Editing a minibinder against a sigma-24 subunit

An arginine stands among leucines, isoleucines and a methionine on one helix of the target, an ECF-subfamily RNA polymerase sigma-24 subunit from Flavobacteriaceae. A 66-residue, three-helix minibinder is modelled against this surface.

Target sequence: MTEIEAVVAMKGGDQMAFKYLFNLFYDRLVAYITTYTHDKIESEEIVQQAFISFWENKSKLDETKSPKSYLYAIVYNKFINSIKKSKKQNELLNQIWERALANRIEEDTDALQLRIQKMQQVIEALPPKCKEIIVMNKIQGIKYKDIADQLGISVKTVESQMRIAFTKIREAFKENDPLLFLLFK

Starting binder: SRERRKAELAAIMRRVFERMGNPREHLESALAQIDAWYEAARGMSLDEFERELSLALAVYNQYFPN

Predicted complex (target, then binder):
């Protein structure tokens, strides 16, 4: 089952598709938000609440988009709301520190969305065959062998087109996103 | 020193790659290029590096899951 197939099924009320996405992303989301909470128990609670919201709002999901970005956004928003409550409760002791942390997290979300938007633009600008193959593999979750079969080409050609796509993506991030640039080698 | 800072960057890379769920081979490839990471992190505090690495992996992992 691909991530996109699971979103379509989940919009129809399929609980097994929800469990698939839960098992796929739970540990990653906990690890992600723990970089901000420094408390695994708090992080697990936030992620659990995020999945409840994800399920409750399933009819609003855009099945043409990866659920990963949506889940990360929900988790981040839940964390920010928890900080705002904690700020009210602990106003005297850590007001400046908690404000600085909340501002960093809010900036991180904007920075994440800007980089995601740039990645989408770079993918849209790829040569048509490269774009088709990277979208099938990375957005639709289709394996190389199945891409080759569907397009009537060799697996080696799929690999070659993916390499071309990675090179173009890497060059797009070279100047402004040096760490992301290094990840594409 | 240069070697101490590389060790500090490598420690952060190990922690973040593991936390973000990336395959071990991705981490090993990145560590083999530690000089490039050192140059890319020029002028960053260790906290800034961890933040920027986490953001970069979040974007990468959205499109290239393992």
């Amino acid at each position: 089952m691909t991530e996109i197939e699971a979103v379509v099924a989940m919009k129809g009320g399929d609980q097994m598709a929800f469990k698939y996405l839960f098992n796929l992303f739970y540990d990653r989301l906990v690890a992600y938000i723990t970089t901000y909470t420094h408390d695994k128990i708090e992080s697990e609670e936030i992620v659990q609440q995020a999945f409840i919201s994800f399920w409750e709002n399933k009819s609003k999901l855009d099945e043409t988009k990866s659920p990963k970005s949506y889940l990360y956004a929900i988790v981040y928003n839940k964390f920010i709301n928890s900080i705002k409550k904690s700020k009210k409760q602990n106003e005297l002791l850590n007001q400046i520190w908690e404000r600085a942390l909340a501002n960093r997290i809010e900036e991180d979300t904007d920075a994440l969305q800007l980089r995601i938007q740039k990645m989408q633009q770079v993918i849209e600008a790829l040569p048509p065959k490269c774009k088709e193959i990277i979208v099938m593999n990375k957005i639709q979750g289709i394996k190389y062998k199945d891409i080759a079969d569907q397009l009537g080409i060799s697996v080696k050609t799929v690999e070659s087109q993916m390499r071309i796509a990675f090179t173009k993506i890497r060059e797009a991030f070279k100047e402004n996103d040096p760490l992301l640039f290094l990840l594409f080698k | 020193s240069r070697e101490r800072r590389k060790a500090e960057l490598a420690a952060i890379m190990r922690r973040v790659f593991e936390r973000m769920g990336n395959p071990r081979e991705h981490l090993e490839s990145a560590l083999a290029q530690i000089d490039a990471w050192y140059e890319a992190a020029r002028g960053m505090s260790l906290d800034e590096f961890e933040r920027e690495l986490s953001l970069a992996l979040a974007v990468y992992n959205q499109y290239f899951p393992n």

Every structure here, and every gain, loss or tie, is computed rather than measured. Each mutant carries edits to the binder and is compared with the current lead, the best design so far.

1. How does Y to F at position 63, in helix 3, change affinity for the target? It is predicted to raise it, and the mutant becomes the current lead. The ring keeps target M119 and I123, leaves I139, and gains I116 and Q120. Shedding the hydroxyl probably suits these mostly nonpolar neighbours.

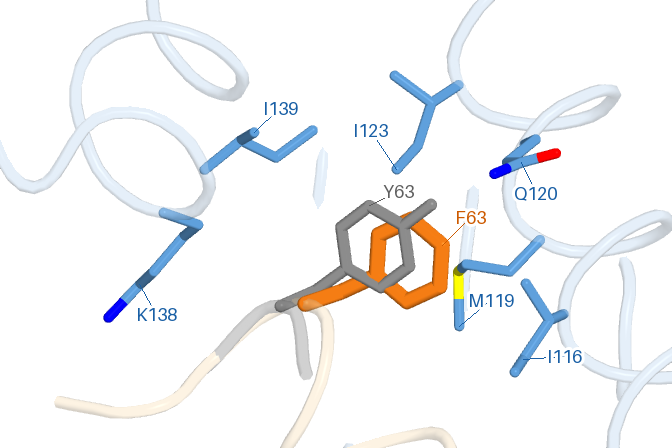
Y to F at position 63, with the old side chain gray, the new one orange, and target residues including I116, M119 and I123 blue. The close-ups each come from a single predicted structure, whose polar contacts are dashed; the text goes by what most predictions agree on, which may be fewer bonds.

2. Would Y to F at position 60, with F to V at position 64, alter binding? Yes, predicted binding weakens. Either ring at 60 meets target L183 and F184. In the tail, however, F64 lies against target M119, I134, K138, F166 and F184, whereas valine only grazes K138, and the binder shifts. That loss is a plausible cause, though neither edit is tested alone.

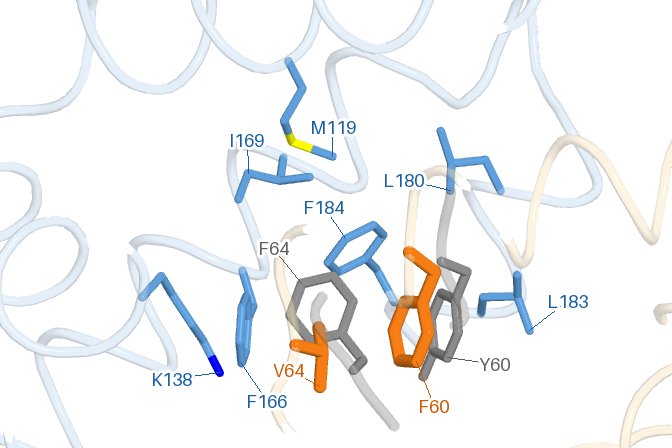
Y to F at position 60 and F to V at position 64, with target K138, F166, L183 and F184.

3. Would A to L at position 58, in helix 3, be worth keeping? Not especially; predicted binding barely changes, and alanine stays. Leucine makes fuller contact with target L112, but the binder shifts and no clear benefit follows.

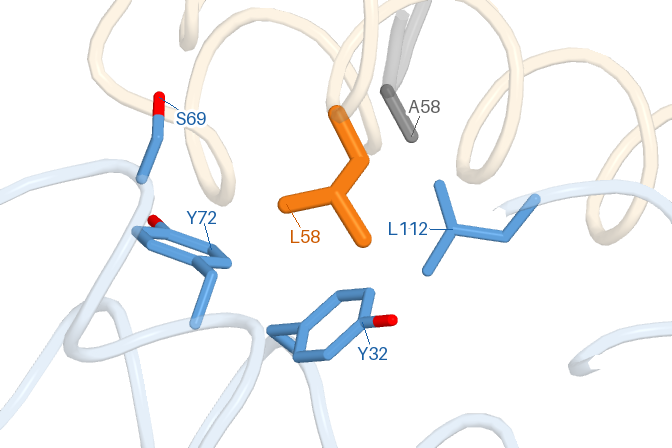
A to L at position 58, with target Y32, S69, Y72 and L112.

4. True or false: F to D at position 63 would boost affinity. False; predicted affinity falls sharply. The mutant cannot be placed reliably, so its contacts are unknown. A short, charged side chain probably fits poorly where the ring meets target I116, M119 and I123.

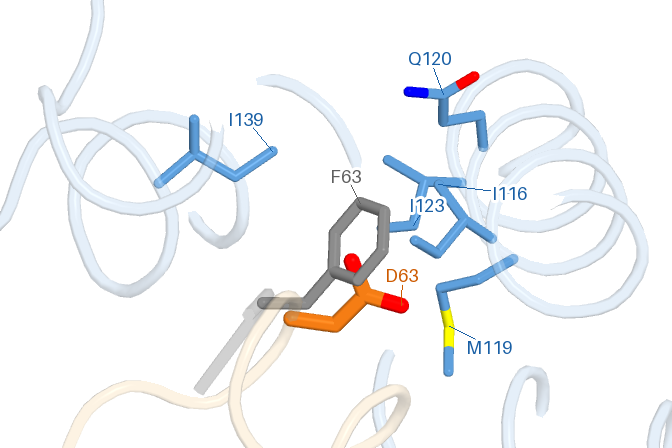
F to D at position 63, overlaid on the earlier pose, with target I116, M119 and I123.

5. Is A to F at position 40, with F to L at position 49, better, worse or a tie? Much worse, by prediction. The new ring in helix 2 rests on target P178, F181 and L182, where alanine makes only glancing contacts. But leucine in helix 3 scarcely reaches target L179, the binder moves, and its A36 loses target L182. Either edit could be responsible.

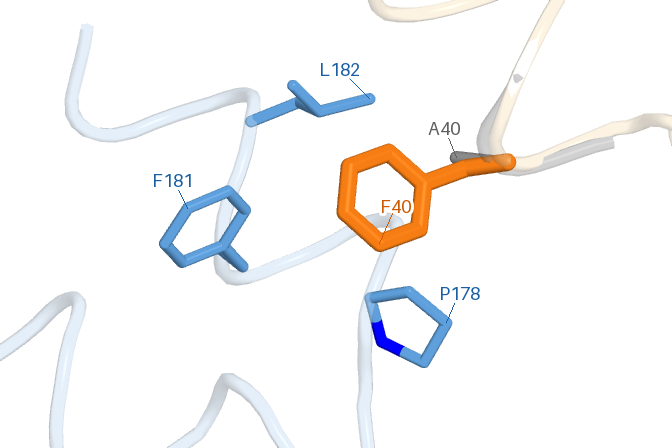
A to F at position 40, with target P178, F181 and L182.

6. How does F to M at position 49 change affinity? It is expected to lower it. Methionine only brushes target L179, while binder A36 and F64 lose target L182 and F166, respectively. Like leucine, it seems unable to replace the broad ring against L179.

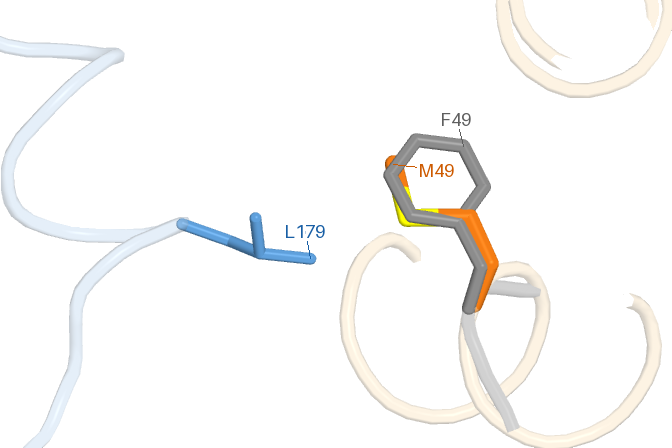
F to M at position 49, with target L179.

7. Would Y to F at position 60, with F to I at position 63, make the binder bind any differently? Yes, more weakly in the model. Position 60 keeps its partners, but isoleucine retains only target M119 and picks up W97 as the binder shifts. Losing the ring at 63 may be the cost, although the missing hydroxyl at 60 could contribute.

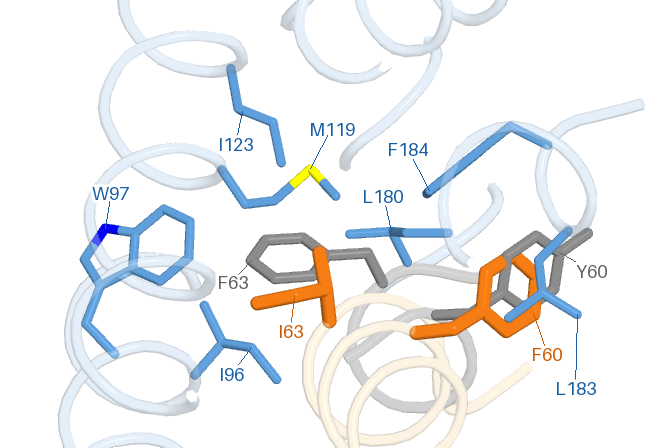
Y to F at position 60 and F to I at position 63, with target W97, M119, L183 and F184.

8. Is E to D at position 52, in helix 3, worth adopting? No, computed binding declines. Glutamate forms a salt bridge with target R115; aspartate merely skims target L179, and the binder moves. The charge is unchanged, so the shorter reach probably matters.

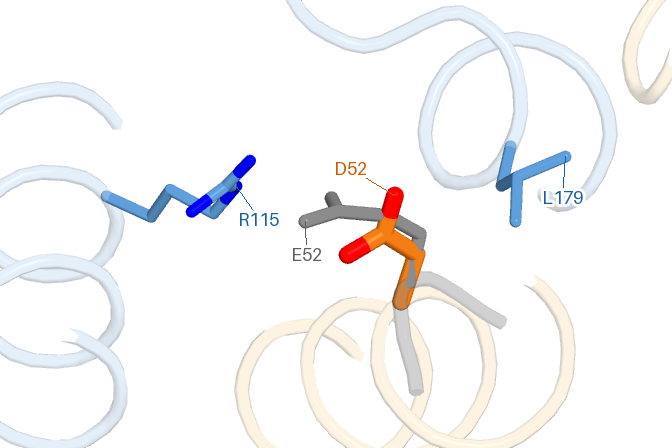
E to D at position 52, with target R115 and L179.

9. True or false: F to W at position 64 would increase affinity. False; predicted affinity drops. Tryptophan keeps target I134, K138, F166 and F184 and trades M119 for I169. The larger ring may fit less comfortably, but such similar contacts leave the reason unclear.

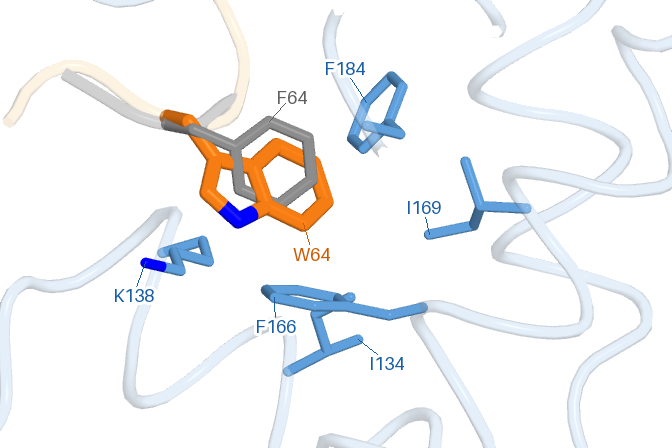
F to W at position 64, with target I134, K138, F166, I169 and F184.

10. Better, worse or a tie: M to F at position 20, with Q to L at position 62? Better, by prediction, and both edits carry forward. Leucine in helix 3 keeps target I116 and adds the nonpolar I96 and A100. Position 20, in helix 1, has no consistent target contact before or after. Binder H26 also gains a hydrogen bond to the backbone of target L183. The added packing may help, but neither edit can be credited separately.

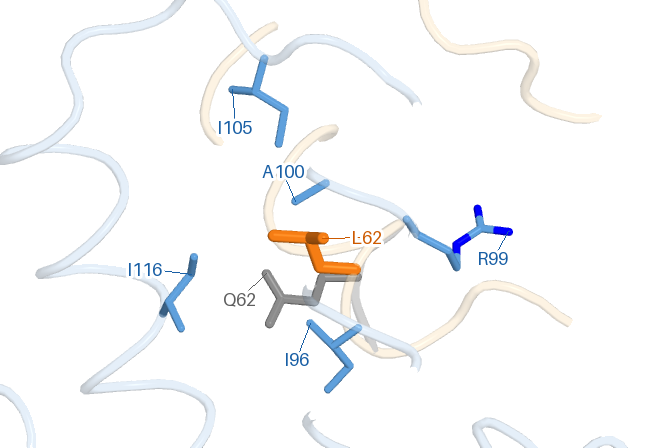
Q to L at position 62, with target I96, A100 and I116.

11. How does F to G at position 63 affect affinity? It is predicted to lower it greatly. The ring now touches target I96, I116, M119, Q120 and I123, while glycine only grazes I139. Removing the side chain probably leaves that patch uncovered and may loosen the helix.

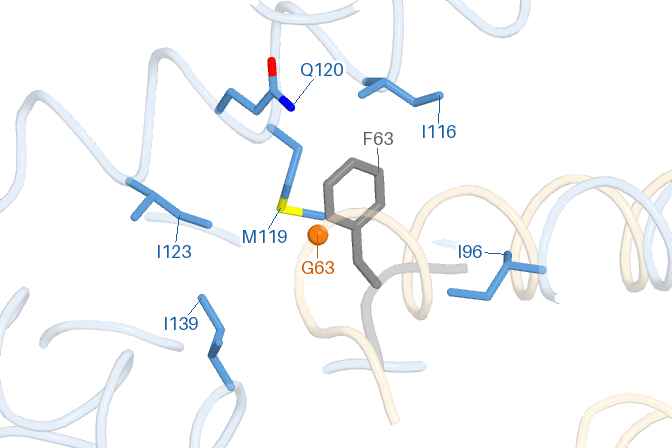
F to G at position 63, with target I96, I116, M119, I123 and I139.

12. Would F to M at position 63, with F to H at position 64, change binding? Yes, modelled binding is weaker. Methionine keeps target M119 and I123 but turns toward I134, K138, F166 and F184, previously partners of binder F64. The more polar histidine makes only faint contact with target K138 and F184. One flexible chain seems a poor substitute for two nonpolar rings.

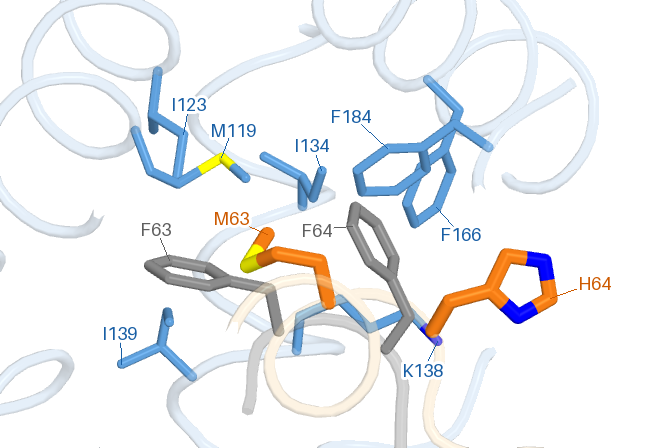
F to M at position 63 and F to H at position 64, with target M119, K138, F166 and F184.

13. Would A to S at position 56, in helix 3, be worth keeping? Yes, predicted binding improves, and this mutant becomes the current lead. Serine touches target L179 and L180 just as alanine does, so its own contacts do not explain the gain. A new hydrogen bond from the backbone of binder L62 to target R99 may contribute.

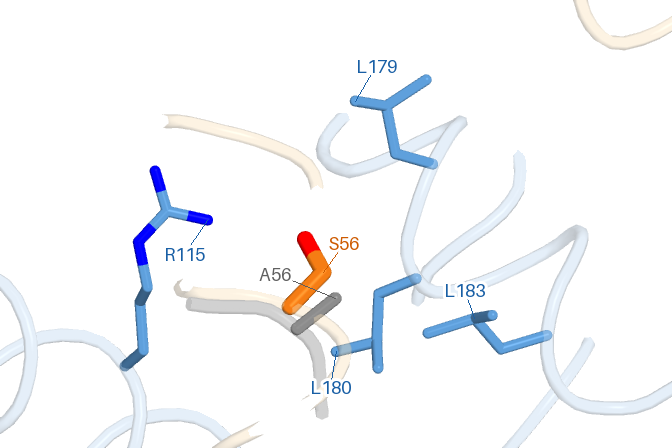
A to S at position 56, with target R115, L179, L180 and L183.

14. True or false: F to V at position 63 would strengthen binding. False; computed affinity falls steeply. Valine reaches only target M119, and binder L55 loses target A111 and R115. Nonpolar character alone appears insufficient without the ring's size and shape.

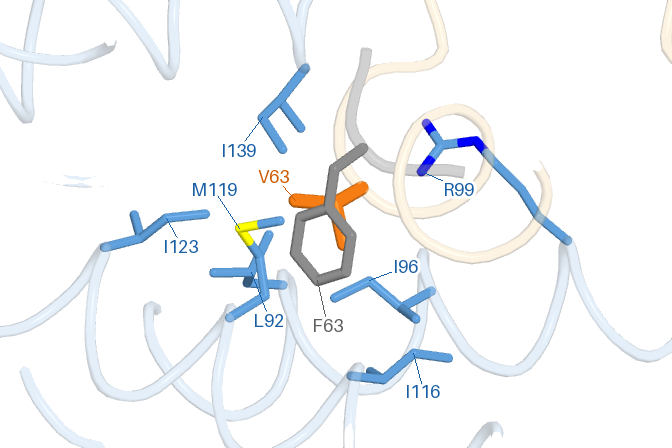
F to V at position 63, with target I96, I116, M119 and I123.

15. Is F to T at position 17, in helix 1, better, worse or a tie? It is predicted to be far worse. Phenylalanine rests against target L183, whereas threonine finds no lasting contact, and binder H26 loses its hydrogen bond to that leucine's backbone. The ring probably supports this part of the interface.

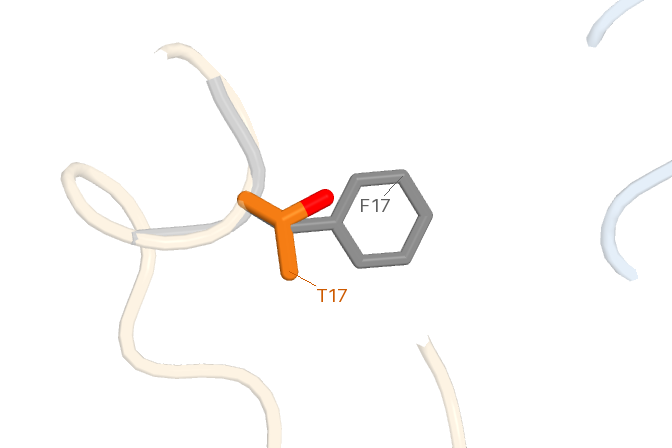
F to T at position 17, with no target residue near enough to draw.

16. How does S to K at position 54, in helix 3, change affinity? It is expected to lower it substantially. Serine sits against target E107, but lysine, despite its complementary charge, finds no stable partner. Binder R19 loses its salt bridge to E107, and binder L55 loses contact there too. The long, positive side chain may disturb this arrangement.

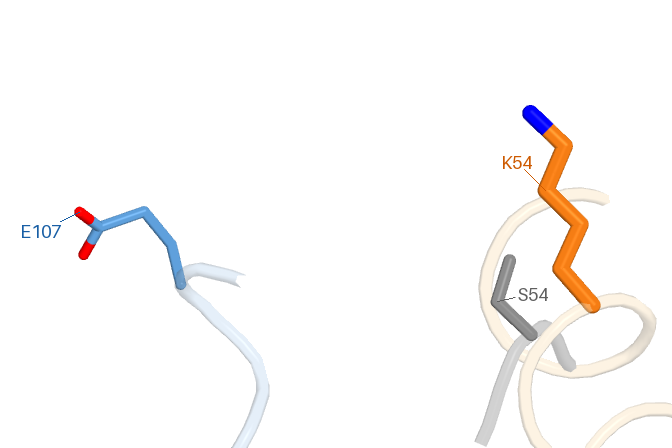
S to K at position 54, with target E107.

The best design overall is mutant 13, predicted to bind far better than the start. It combines M to F at position 20, A to S at position 56, Q to L at position 62 and Y to F at position 63.

Final binder: SRERRKAELAAIMRRVFERFGNPREHLESALAQIDAWYEAARGMSLDEFERELSLSLAVYNLFFPN

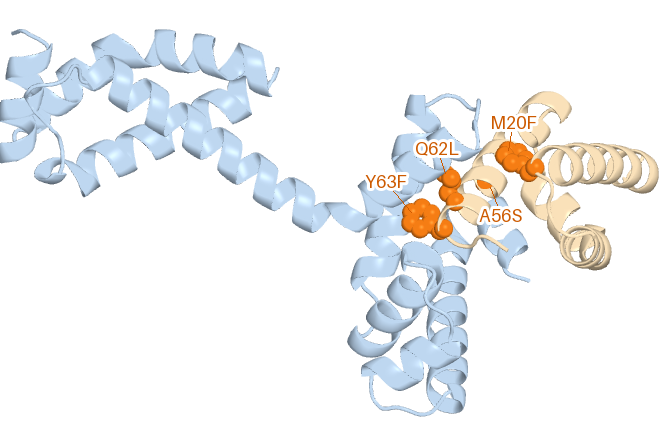
The final complex, with the target pale blue, the binder pale orange and side chains that differ from the start as orange spheres.

The predictions favor a mostly nonpolar interface built on helix 3 and the tail. Phenylalanine is the preferred residue tried at binder position 63, against target I96, I116, M119 and I123, and at 64, against target I134, F166 and F184. Rings at binder 17 and 49 cover target L183 and L179. Serine is favored at 56, as is leucine at 62, at least alongside phenylalanine at 20.

Among the polar contacts, the predictions favor glutamate at binder 52, long enough to reach target R115, and a small serine at 54, beside the salt bridge from binder R19 to target E107. They argue against shrinking or charging position 63, enlarging 64, removing the rings at 17 or 49, shortening 52, or placing lysine at 54.